The target is a T9SS type A sorting domain-containing protein from the Bacteroidota/Chlorobiota group.

Target sequence, possibly a single domain: MMKKHFFPLLLCTLLAAAISAEASAQTALRSGTAVAPAEFSLEQNYPNPFNPSTTVAFSLPVAAQVSIKVSDILGREVATVLNAPRAAGKHTVQFSAGNLPSGLYFYKIVATAGANTFSETKRMILTK

Starting nanobody, numbered sequentially along the chain: EVQLVESGGGLVQAGGSLRLSCVASGIPLGRNYTAWYRQPPGNERDWVATIYGDKTYYADSVKGRFTVSRDNAKNTLYLQMNSLEPEDTATYYCWDDGDFIWGQGTLVTVSS

Co-folded model of the target and the binder:
């Protein structure tokens, strides 16, 4: 427990290692360094209503395979906005309506990270 | 248990007016998006108008002629249709976002 207790040591290294881990965690919190978002999220598109383009933003606490698809009011999938892996962090992607008619649409994210799946659906209005 | 019932459809001459109603039961209208759609004979459903909170939105083909409104006390959505044209002939449907439900529709026929 002498110097190794200071660096924190055998059975007591488990205590010192725990103290070091605690200090490292506190340092990370106190540095104010931006960390990955705490939770998955899908934001409301902007602008809304849109013509012909809008931005969809989402947050990933961990790297994930991300799918964002657009459906019409009858439940038909009419576009894919994103289908790709993304790192942890905040992301944006642009969606352009193309030939879609004016009206209500749904955009749904599905983000898969290991065994965990996040999904959320929001509404947007296309006004040509 | 949740139900939307449209009414007020009928036969009208071009240039005329109709007021459609959609009475909701089992769900309060105005918690989210509520809309009018229409299906012309032999065609797909087209968006007509949407109301969300105090904001209203219209398809270009009906802007200036149609007005969507909601009466929360009667739990009723309205579509005032003015200056009707033969192209407005369709079955008109009410839709609510709360339970993702449609009404049964009300037929509007605009004769020349």
């Amino acid at each position: 427990m002498m110097k190794k207790h200071f660096f924190p040591l055998l059975l007591c290294t488990l205590l010192a290692a725990a103290i070091s881990a605690e200090a490292s965690a506190q340092t990370a919190l106190r540095s104010g360094t931006a960390v990955a978002p705490a939770e998955f999220s899908l934001e409301q598109n902007y602008p809304n209503p849109f013509n012909p383009s809008t931005t969809v933003a989402f947050s990933l606490p961990v790297a994930a395979q991300v799918s964002i698809k657009v459906s019409d009011i009858l439940g038909r999938e009419v576009a894919t906005v994103l289908n790709a892996p993304r790192a942890a962090g905040k992301h944006t992607v642009q969606f352009s309506a193309g030939n879609l008619p004016s009206g209500l649409y749904f955009y749904k994210i599905v983000a898969t990270a290991g065994a965990n799946t996040f999904s959320e659906t929001k509404r947007m209005i296309l006004t040509k | 248990e949740v139900q939307l019932v449209e009414s007020g459809g009928g036969l009208v001459q071009a240039g005329g007016s109709l007021r459609l109603s959609c009475v909701a039961s089992g769900i309060p209208l105005g918690r989210n998006y509520t809309a009018w759609y229409r299906q012309p004979p032999g065609n797909e459903r087209d968006w007509v108008a949407t109301i969300y909170g105090d904001k209203t939105y219209y398809a270009d083909s009906v802007k200036g002629r149609f007005t969507v409104s909601r009466d929360n006390a009667k739990n009723t959505l309205y579509l005032q249709m003015n200056s009707l044209e033969p192209e407005d002939t369709a079955t008109y449907y009410c839709w609510d976002d709360g339970d993702f439900i449609w009404g049964q529709g009300t037929l509007v026929t605009v004769s020349s």

All structures and effects on binding described here were computed with a model, and none was measured.

## Trial 1: Y33E

The replacement Y33E, in the nanobody's CDR1, made predicted affinity fall sharply. Tyr33 had rested against the target's Leu104, Arg123 and Ile125, but with glutamate there the model found no reliable binding arrangement. An acid might seem a natural partner for Arg123, yet it probably could not stand in for a broad ring covering two hydrophobic side chains. The starting design was retained.

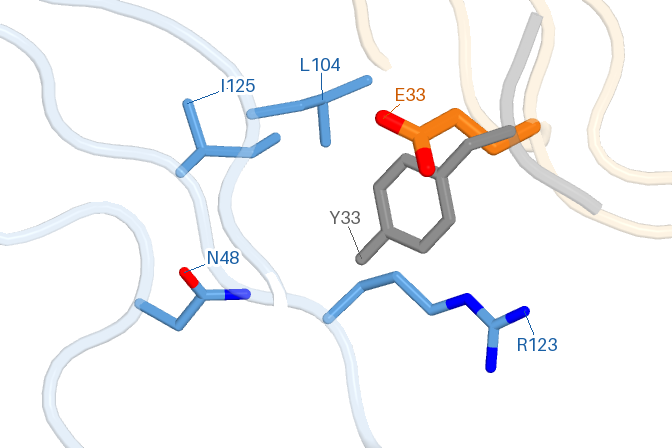
Y33E overlaid on the earlier design's pose, with the old side chain in gray, the new one in orange, and target residues Asn48, Leu104, Arg123 and Ile125 in blue. Here and below, any dashes link polar atoms that lie close in one sampled model; the text follows the consensus of the predictions, so the two can differ.

## Trial 2: F100K

With F100K in CDR3, predicted affinity rose. Like the phenylalanine before it, Lys100 lay against the target's Phe106, presumably through the hydrocarbon part of its side chain. It also brought a positive charge near the target's Arg123, and a salt bridge between the binder's Glu44 and the target's Arg76 disappeared. Both changes would ordinarily be drawbacks, so the contacts do not explain the gain. F100K was carried forward.

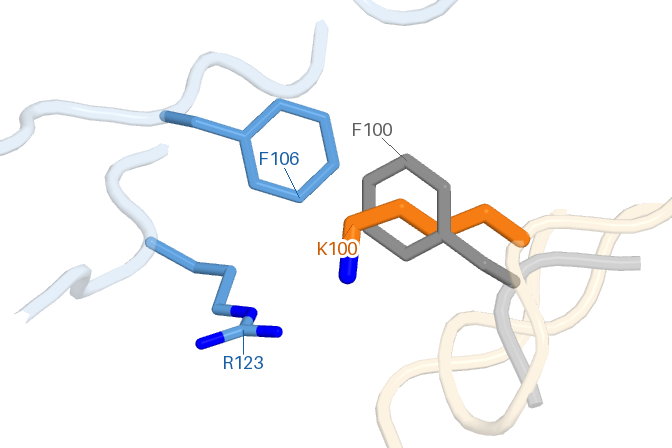
F100K beside the target's Phe106 and Arg123.

## Trial 3: W95Y

W95Y, also in CDR3, came out far behind the best design so far in the prediction. Trp95 had spanned a hydrophobic patch formed by the target's Ile73, Leu104 and Phe106, and the tyrosine variant could not be placed with confidence. Tyrosine is aromatic too, but its smaller ring and polar hydroxyl may have suited this oily surface poorly.

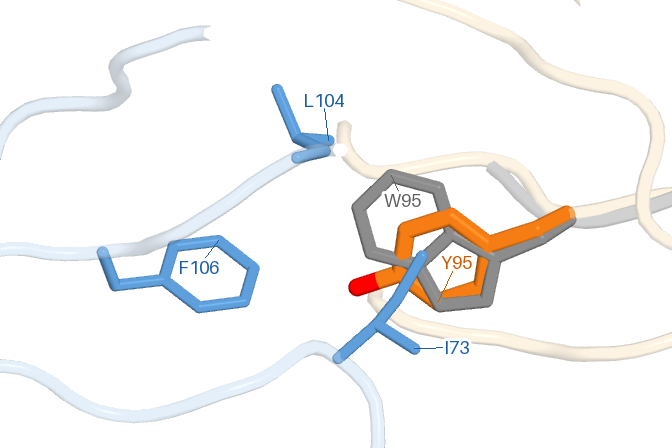
W95Y superimposed on the earlier pose, with target residues Ile73, Leu104 and Phe106.

## Trial 4: W95F

W95F was computed to be strongly unfavorable. Phe95 still reached the target's Ile73, Leu104 and Phe106, but the binder's Trp102 lost contact with the target's Leu74, and its Lys100 no longer sat near the target's Arg123. Phenylalanine has no hydroxyl, so polarity alone could not account for both results at position 95. More likely, the full size of the tryptophan ring system mattered, and Trp95 stayed.

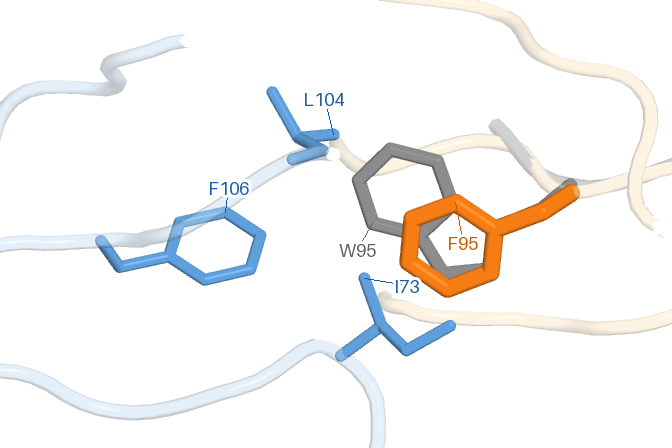
W95F with the target's Ile73, Leu104 and Phe106.

## Trial 5: G53R

G53R, in CDR2, gave a better predicted binder. Neither glycine nor arginine made a consistent contact with the target from this position, although the salt bridge from the binder's Glu44 to the target's Arg76 returned. The benefit may have been indirect, since replacing a flexible glycine can restrict the shapes a loop adopts. The best design so far now held F100K and G53R.

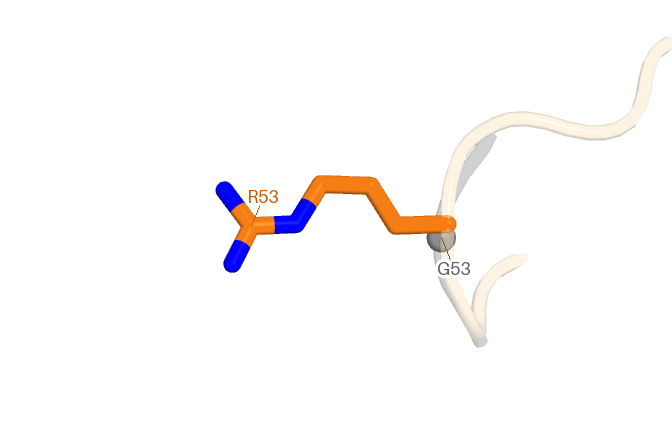
G53R, with no target residue near enough to be drawn.

## Trial 6: Y33H and Y57F

Together, Y33H in CDR1 and Y57F in CDR2 were expected to reduce affinity greatly. In the best design so far, Tyr33 contacted the target's Leu104 and Arg123, while Tyr57 lay on the target's Pro49 and Ile125. The variant had no dependable modelled complex. Histidine offers a smaller, more polar ring and phenylalanine lacks tyrosine's hydroxyl, but their separate effects could not be told apart. Neither was kept.

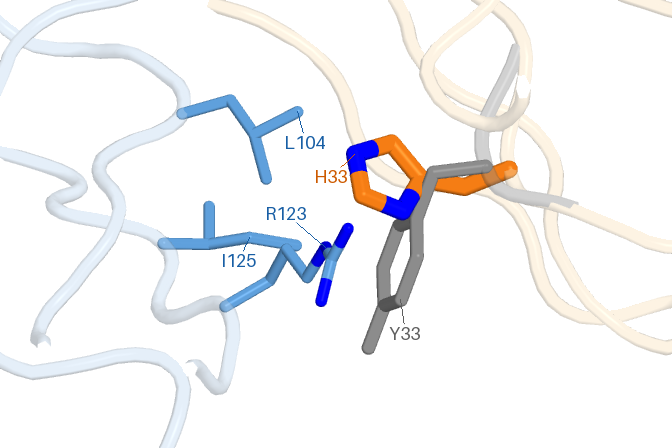
Y33H laid onto the earlier pose, near target residues Leu104, Arg123 and Ile125.

## Trial 7: D97E

Predicted affinity fell steeply with D97E in CDR3. Asp97 had formed a salt bridge with the target's Arg123, and Glu97 preserved it while also pressing against that arginine and the target's Phe106. Elsewhere, the binder's Tyr37 lost its hydrogen bond to the backbone of the target's Leu104. The binder's Glu44 and Lys100 also parted from the target's Arg76 and Arg123, respectively. One extra methylene may have shifted the wider interface, even though the charge was unchanged.

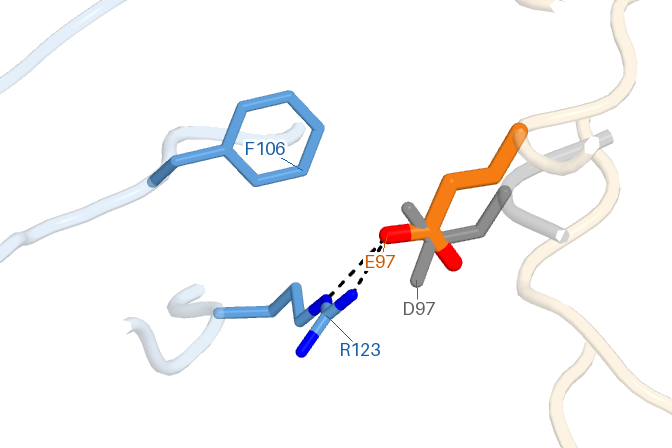
D97E next to the target's Phe106 and Arg123.

## Trial 8: Y33T

Y33T produced a much poorer predicted binder. Where the tyrosine ring had covered the target's Leu104 and Arg123, threonine offered only a short, branched side chain, and the model no longer settled on a convincing complex. Keeping a hydroxyl was apparently no substitute for the reach and flat surface of tyrosine.

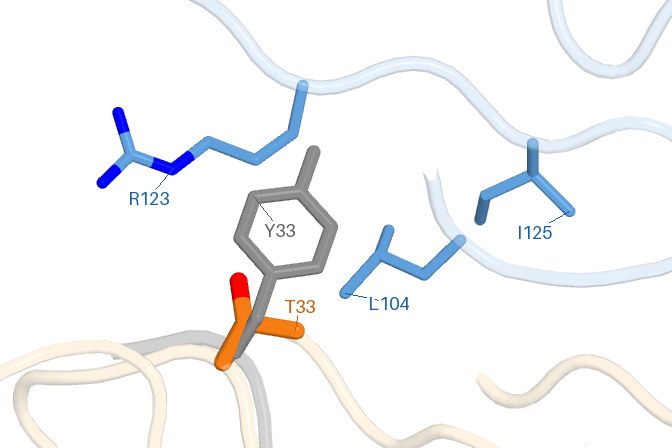
Y33T placed on the earlier pose, alongside target residues Leu104, Arg123 and Ile125.

## Trial 9: T50P

The CDR2 replacement T50P was computed to be highly unfavorable. Thr50 had only grazed the target's Ile125, yet the proline variant could not be positioned reliably. So small a contact seems unlikely to explain the loss. Proline constrains the backbone and removes an amide hydrogen, so it may have distorted the nanobody's own structure beside the interface.

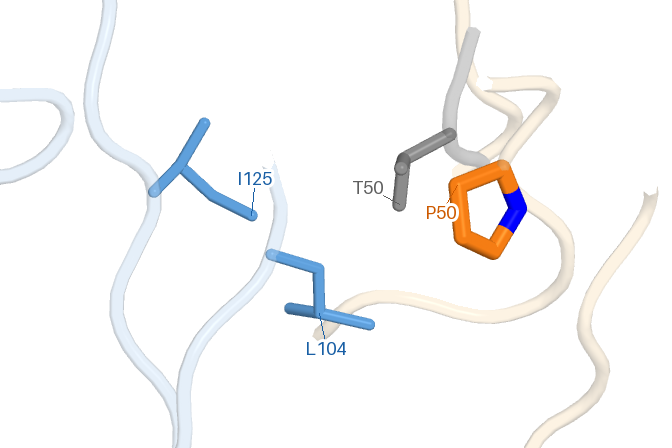
T50P with the target's Leu104 and Ile125.

## Trial 10: K55E and K100M

The pairing of K55E in CDR2 with K100M in CDR3 came out behind in the prediction. Position 55 had no lasting target contact before or after. Met100 kept the contact with the target's Phe106 and removed the positive charge near the target's Arg123, which might have been expected to help. The contacts therefore left the decline unexplained, and it could not be assigned to either replacement. Both lysines remained.

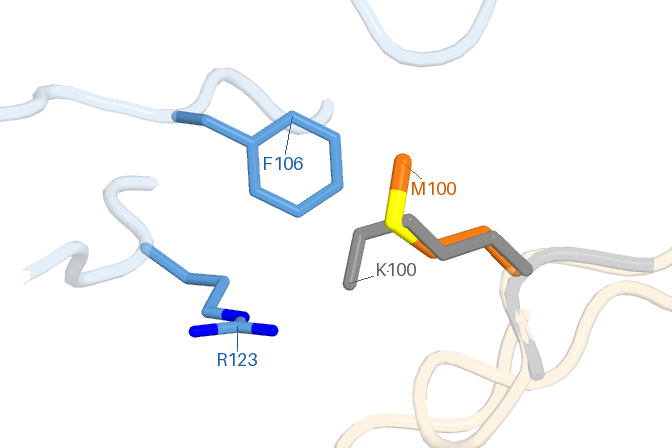
K100M beside target residues Phe106 and Arg123.

## Trial 11: T34S and Y52H

T34S in CDR1 and Y52H in CDR2 were jointly expected to enhance affinity. Neither position engaged the target consistently, with either the old or the new side chain. They lie next to the binder's Tyr33 and Arg53, so the smaller residues might have adjusted how the loops sat, but the contacts gave no evidence of a mechanism or of which one mattered. Both joined G53R and F100K in the best design so far.

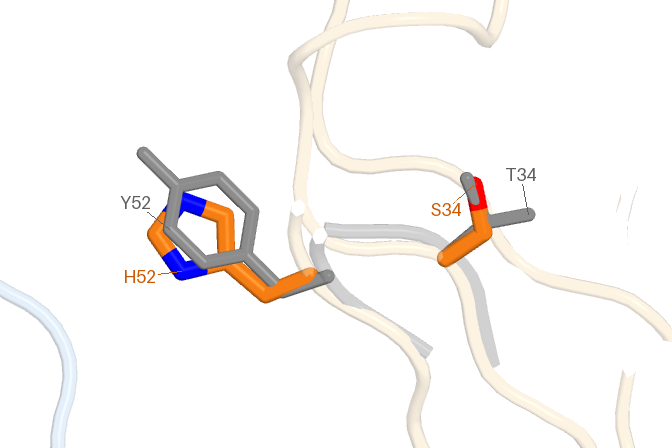
T34S and Y52H, with no target residue within drawing range.

## Trial 12: T50Y and W95F

When T50Y was combined with W95F, predicted affinity dropped heavily. Thr50 had brushed the target's Ile125 and Trp95 had covered the target's Ile73, Leu104 and Phe106, whereas the variant gave no trustworthy arrangement. W95F had already been costly alone in an earlier design and may have been sufficient here. The bulky tyrosine at position 50 did not rescue it, though its own effect remained unknown.

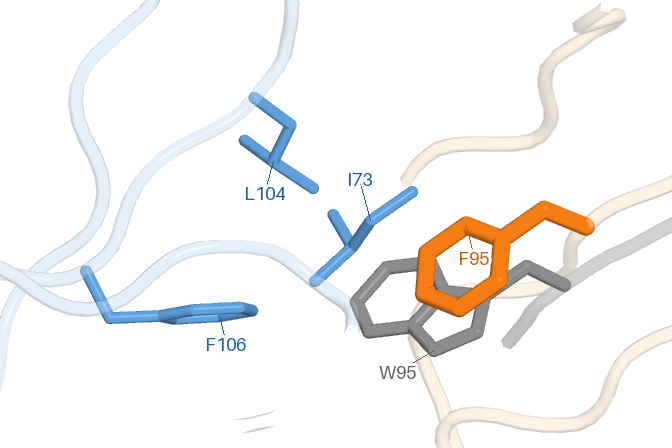
W95F among target residues Ile73, Leu104 and Phe106.

## Trial 13: K55D

K55D left predicted affinity about the same. Neither lysine nor aspartate held a contact with the target, which fits the tolerance of a full charge reversal at this CDR2 position. This hinted that K100M lay behind the decline in trial 10, although that trial used a different acid and an earlier design. K55D was not adopted.

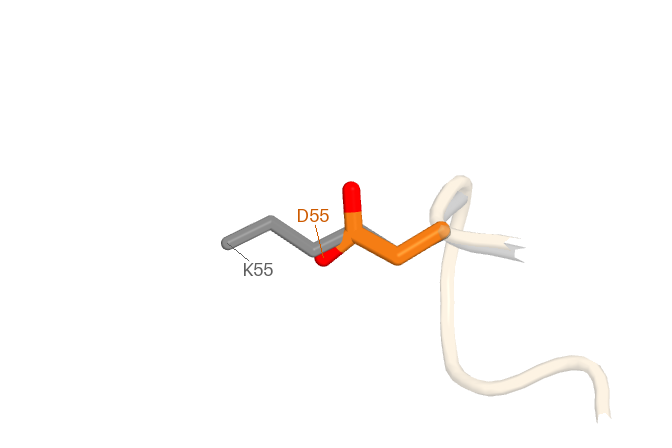
K55D, with no target residue close enough to show.

## Trial 14: Y33I

The Y33I variant was a far poorer predicted binder. Ile33 touched the same target residues as tyrosine had, Leu104 and Arg123, so the identity of its partners did not explain the loss. Hydrophobicity alone seemed insufficient: a flat aromatic ring can lie along an arginine and cover a neighboring leucine in a way that a branched aliphatic chain cannot.

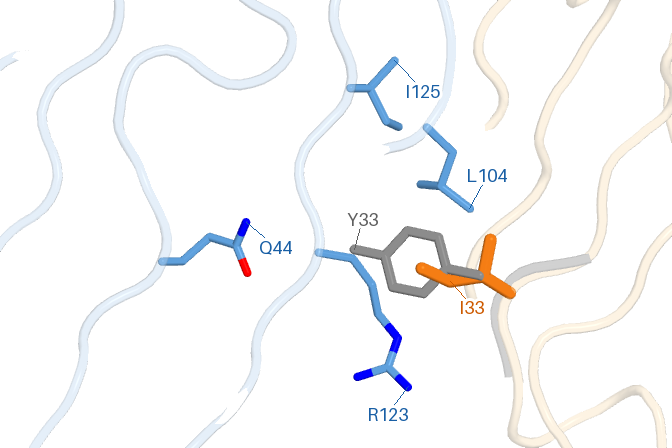
Y33I with the target's Gln44, Leu104, Arg123 and Ile125.

## Trial 15: Y33A

Y33A was expected to reduce affinity severely. Alanine removed nearly all of the side chain that had met the target's Leu104 and Arg123, and the nanobody's placement became uncertain. Because alanine adds neither bulk nor charge, this result suggested that the tyrosine itself was making an important contribution.

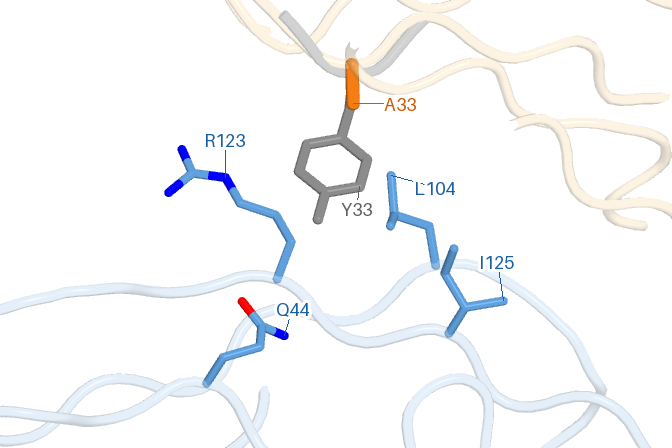
Y33A overlaid on the earlier pose, with target residues Gln44, Leu104, Arg123 and Ile125.

## Trial 16: D97L

In the prediction, D97L finished far behind the best design so far. Leucine cannot form the salt bridge that Asp97 made with the target's Arg123, and no credible complex emerged. Read alongside D97E, this suggested that the position needed both a negative charge and a short side chain.

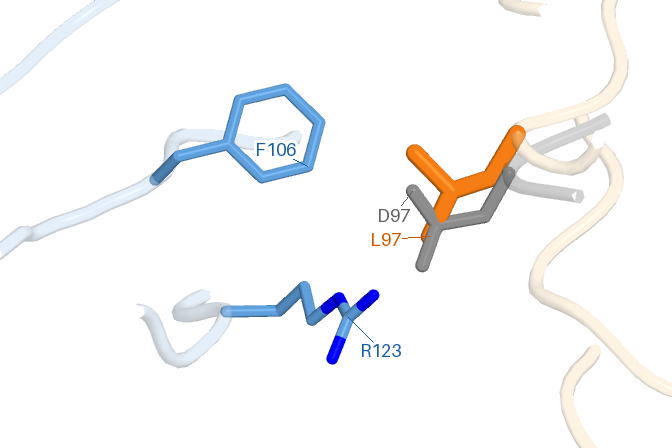
D97L near the target's Phe106 and Arg123.

## Trial 17: D99G

D99G, in CDR3, was computed to be roughly neutral. Position 99 had no regular partner on the target in either form. The binder's neighboring Lys100 lost its contact with the target's Phe106 at no evident cost, implying that this contact was not essential. Asp99 was retained.

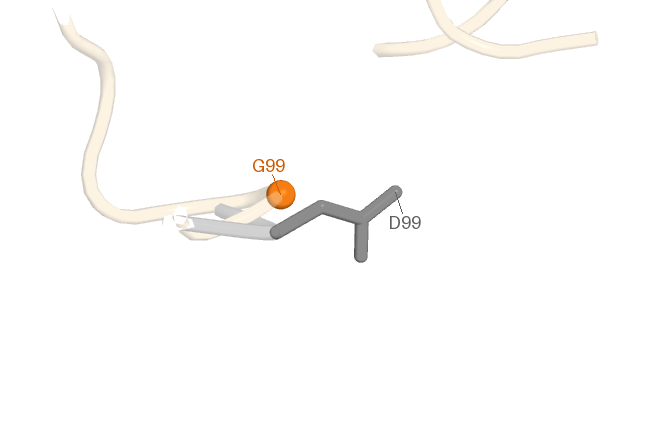
D99G, with no target residue near enough to appear.

## Trial 18: Y58Q

Predicted affinity was essentially unchanged by Y58Q in CDR2. Unlike the adjacent Tyr57, Tyr58 made no persistent contact with the target, and neither did glutamine. The contrast with Tyr33 suggested that an aromatic ring's value depended on what it faced. The replacement was not carried forward.

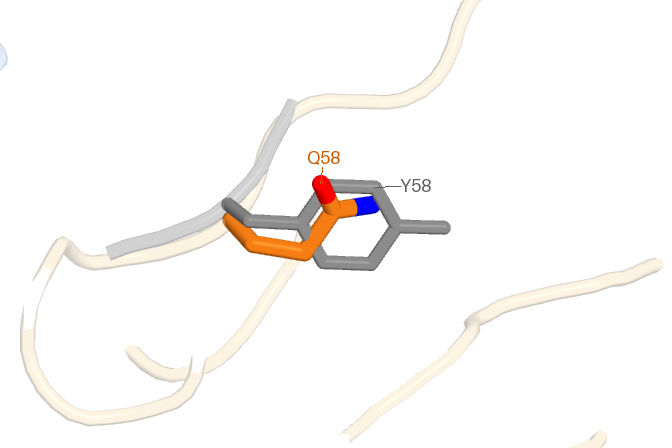
Y58Q, with no target residue in drawing range.

## Trial 19: Y33Q and D97Q

The double replacement Y33Q and D97Q was computed to be very unfavorable. It removed both the ring that lay on the target's Leu104 and Arg123 and the charge that paired with that arginine, leaving the binding geometry unresolved. Glutamine can form hydrogen bonds but supplies neither feature. The result agreed with earlier trials at both positions without separating their contributions.

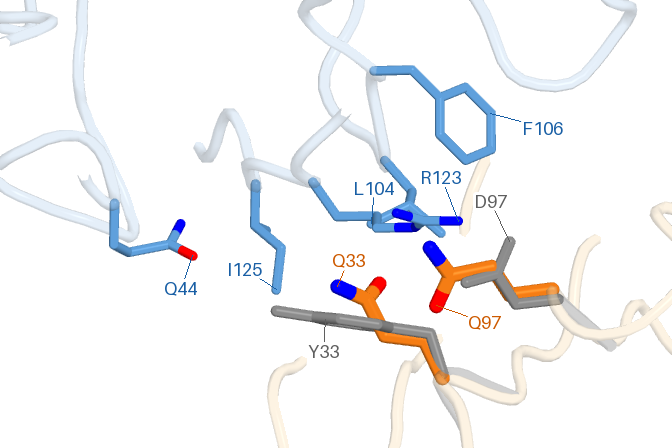
Y33Q and D97Q superimposed on the earlier pose, with target residues Gln44, Leu104, Phe106, Arg123 and Ile125.

## The final design and what the predictions favor

The best design overall came from trial 11 and carried T34S, Y52H, G53R and F100K. It was a far better predicted binder than the starting nanobody, and its interface was modelled with confidence.

Final sequence: EVQLVESGGGLVQAGGSLRLSCVASGIPLGRNYSAWYRQPPGNERDWVATIHRDKTYYADSVKGRFTVSRDNAKNTLYLQMNSLEPEDTATYYCWDDGDKIWGQGTLVTVSS

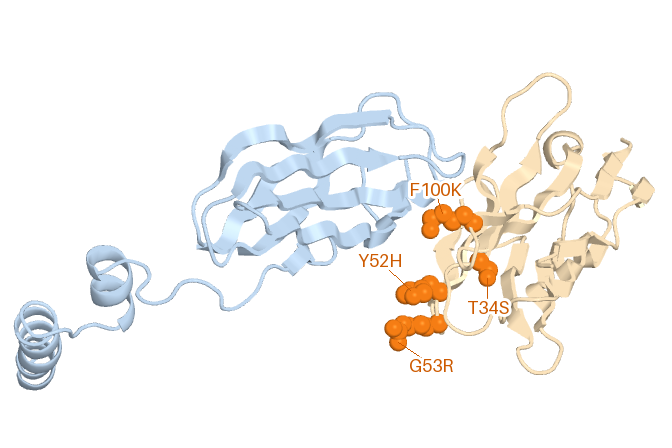
The whole final complex, with the target in pale blue, the binder in pale orange and the side chains that differ from the start as orange spheres.

The predictions favored a binder that covers the target's hydrophobic surface with large aromatic side chains and meets its Arg123 with a short acid. In this nanobody, that meant Tyr33 against the target's Leu104 and Arg123, Trp95 across its Ile73, Leu104 and Phe106, and Asp97 in a salt bridge with its Arg123.

Other aromatic residues completed the modelled interface, although none was replaced on its own. In the framework, Tyr37 contacted the target's Ile73 and hydrogen-bonded to its Leu104 backbone, Trp47 lay over its Ser102, Gly103, Ile125 and Thr127, and Trp102 met its Ile73 and Leu74. From CDR2, Tyr57 covered the target's Pro49 and Ile125.

The predicted gains came from around this core, for reasons the contacts did not establish: lysine at binder position 100, arginine at 53, and serine at 34 together with histidine at 52. Positions 55, 58 and 99 tolerated the single replacements tried. The predictions argued against smaller or nonaromatic residues at 33, smaller rings at 95, a longer or uncharged side chain at 97, and proline at 50. Within the core, even conservative replacements that kept the same target partners were computed to be costly.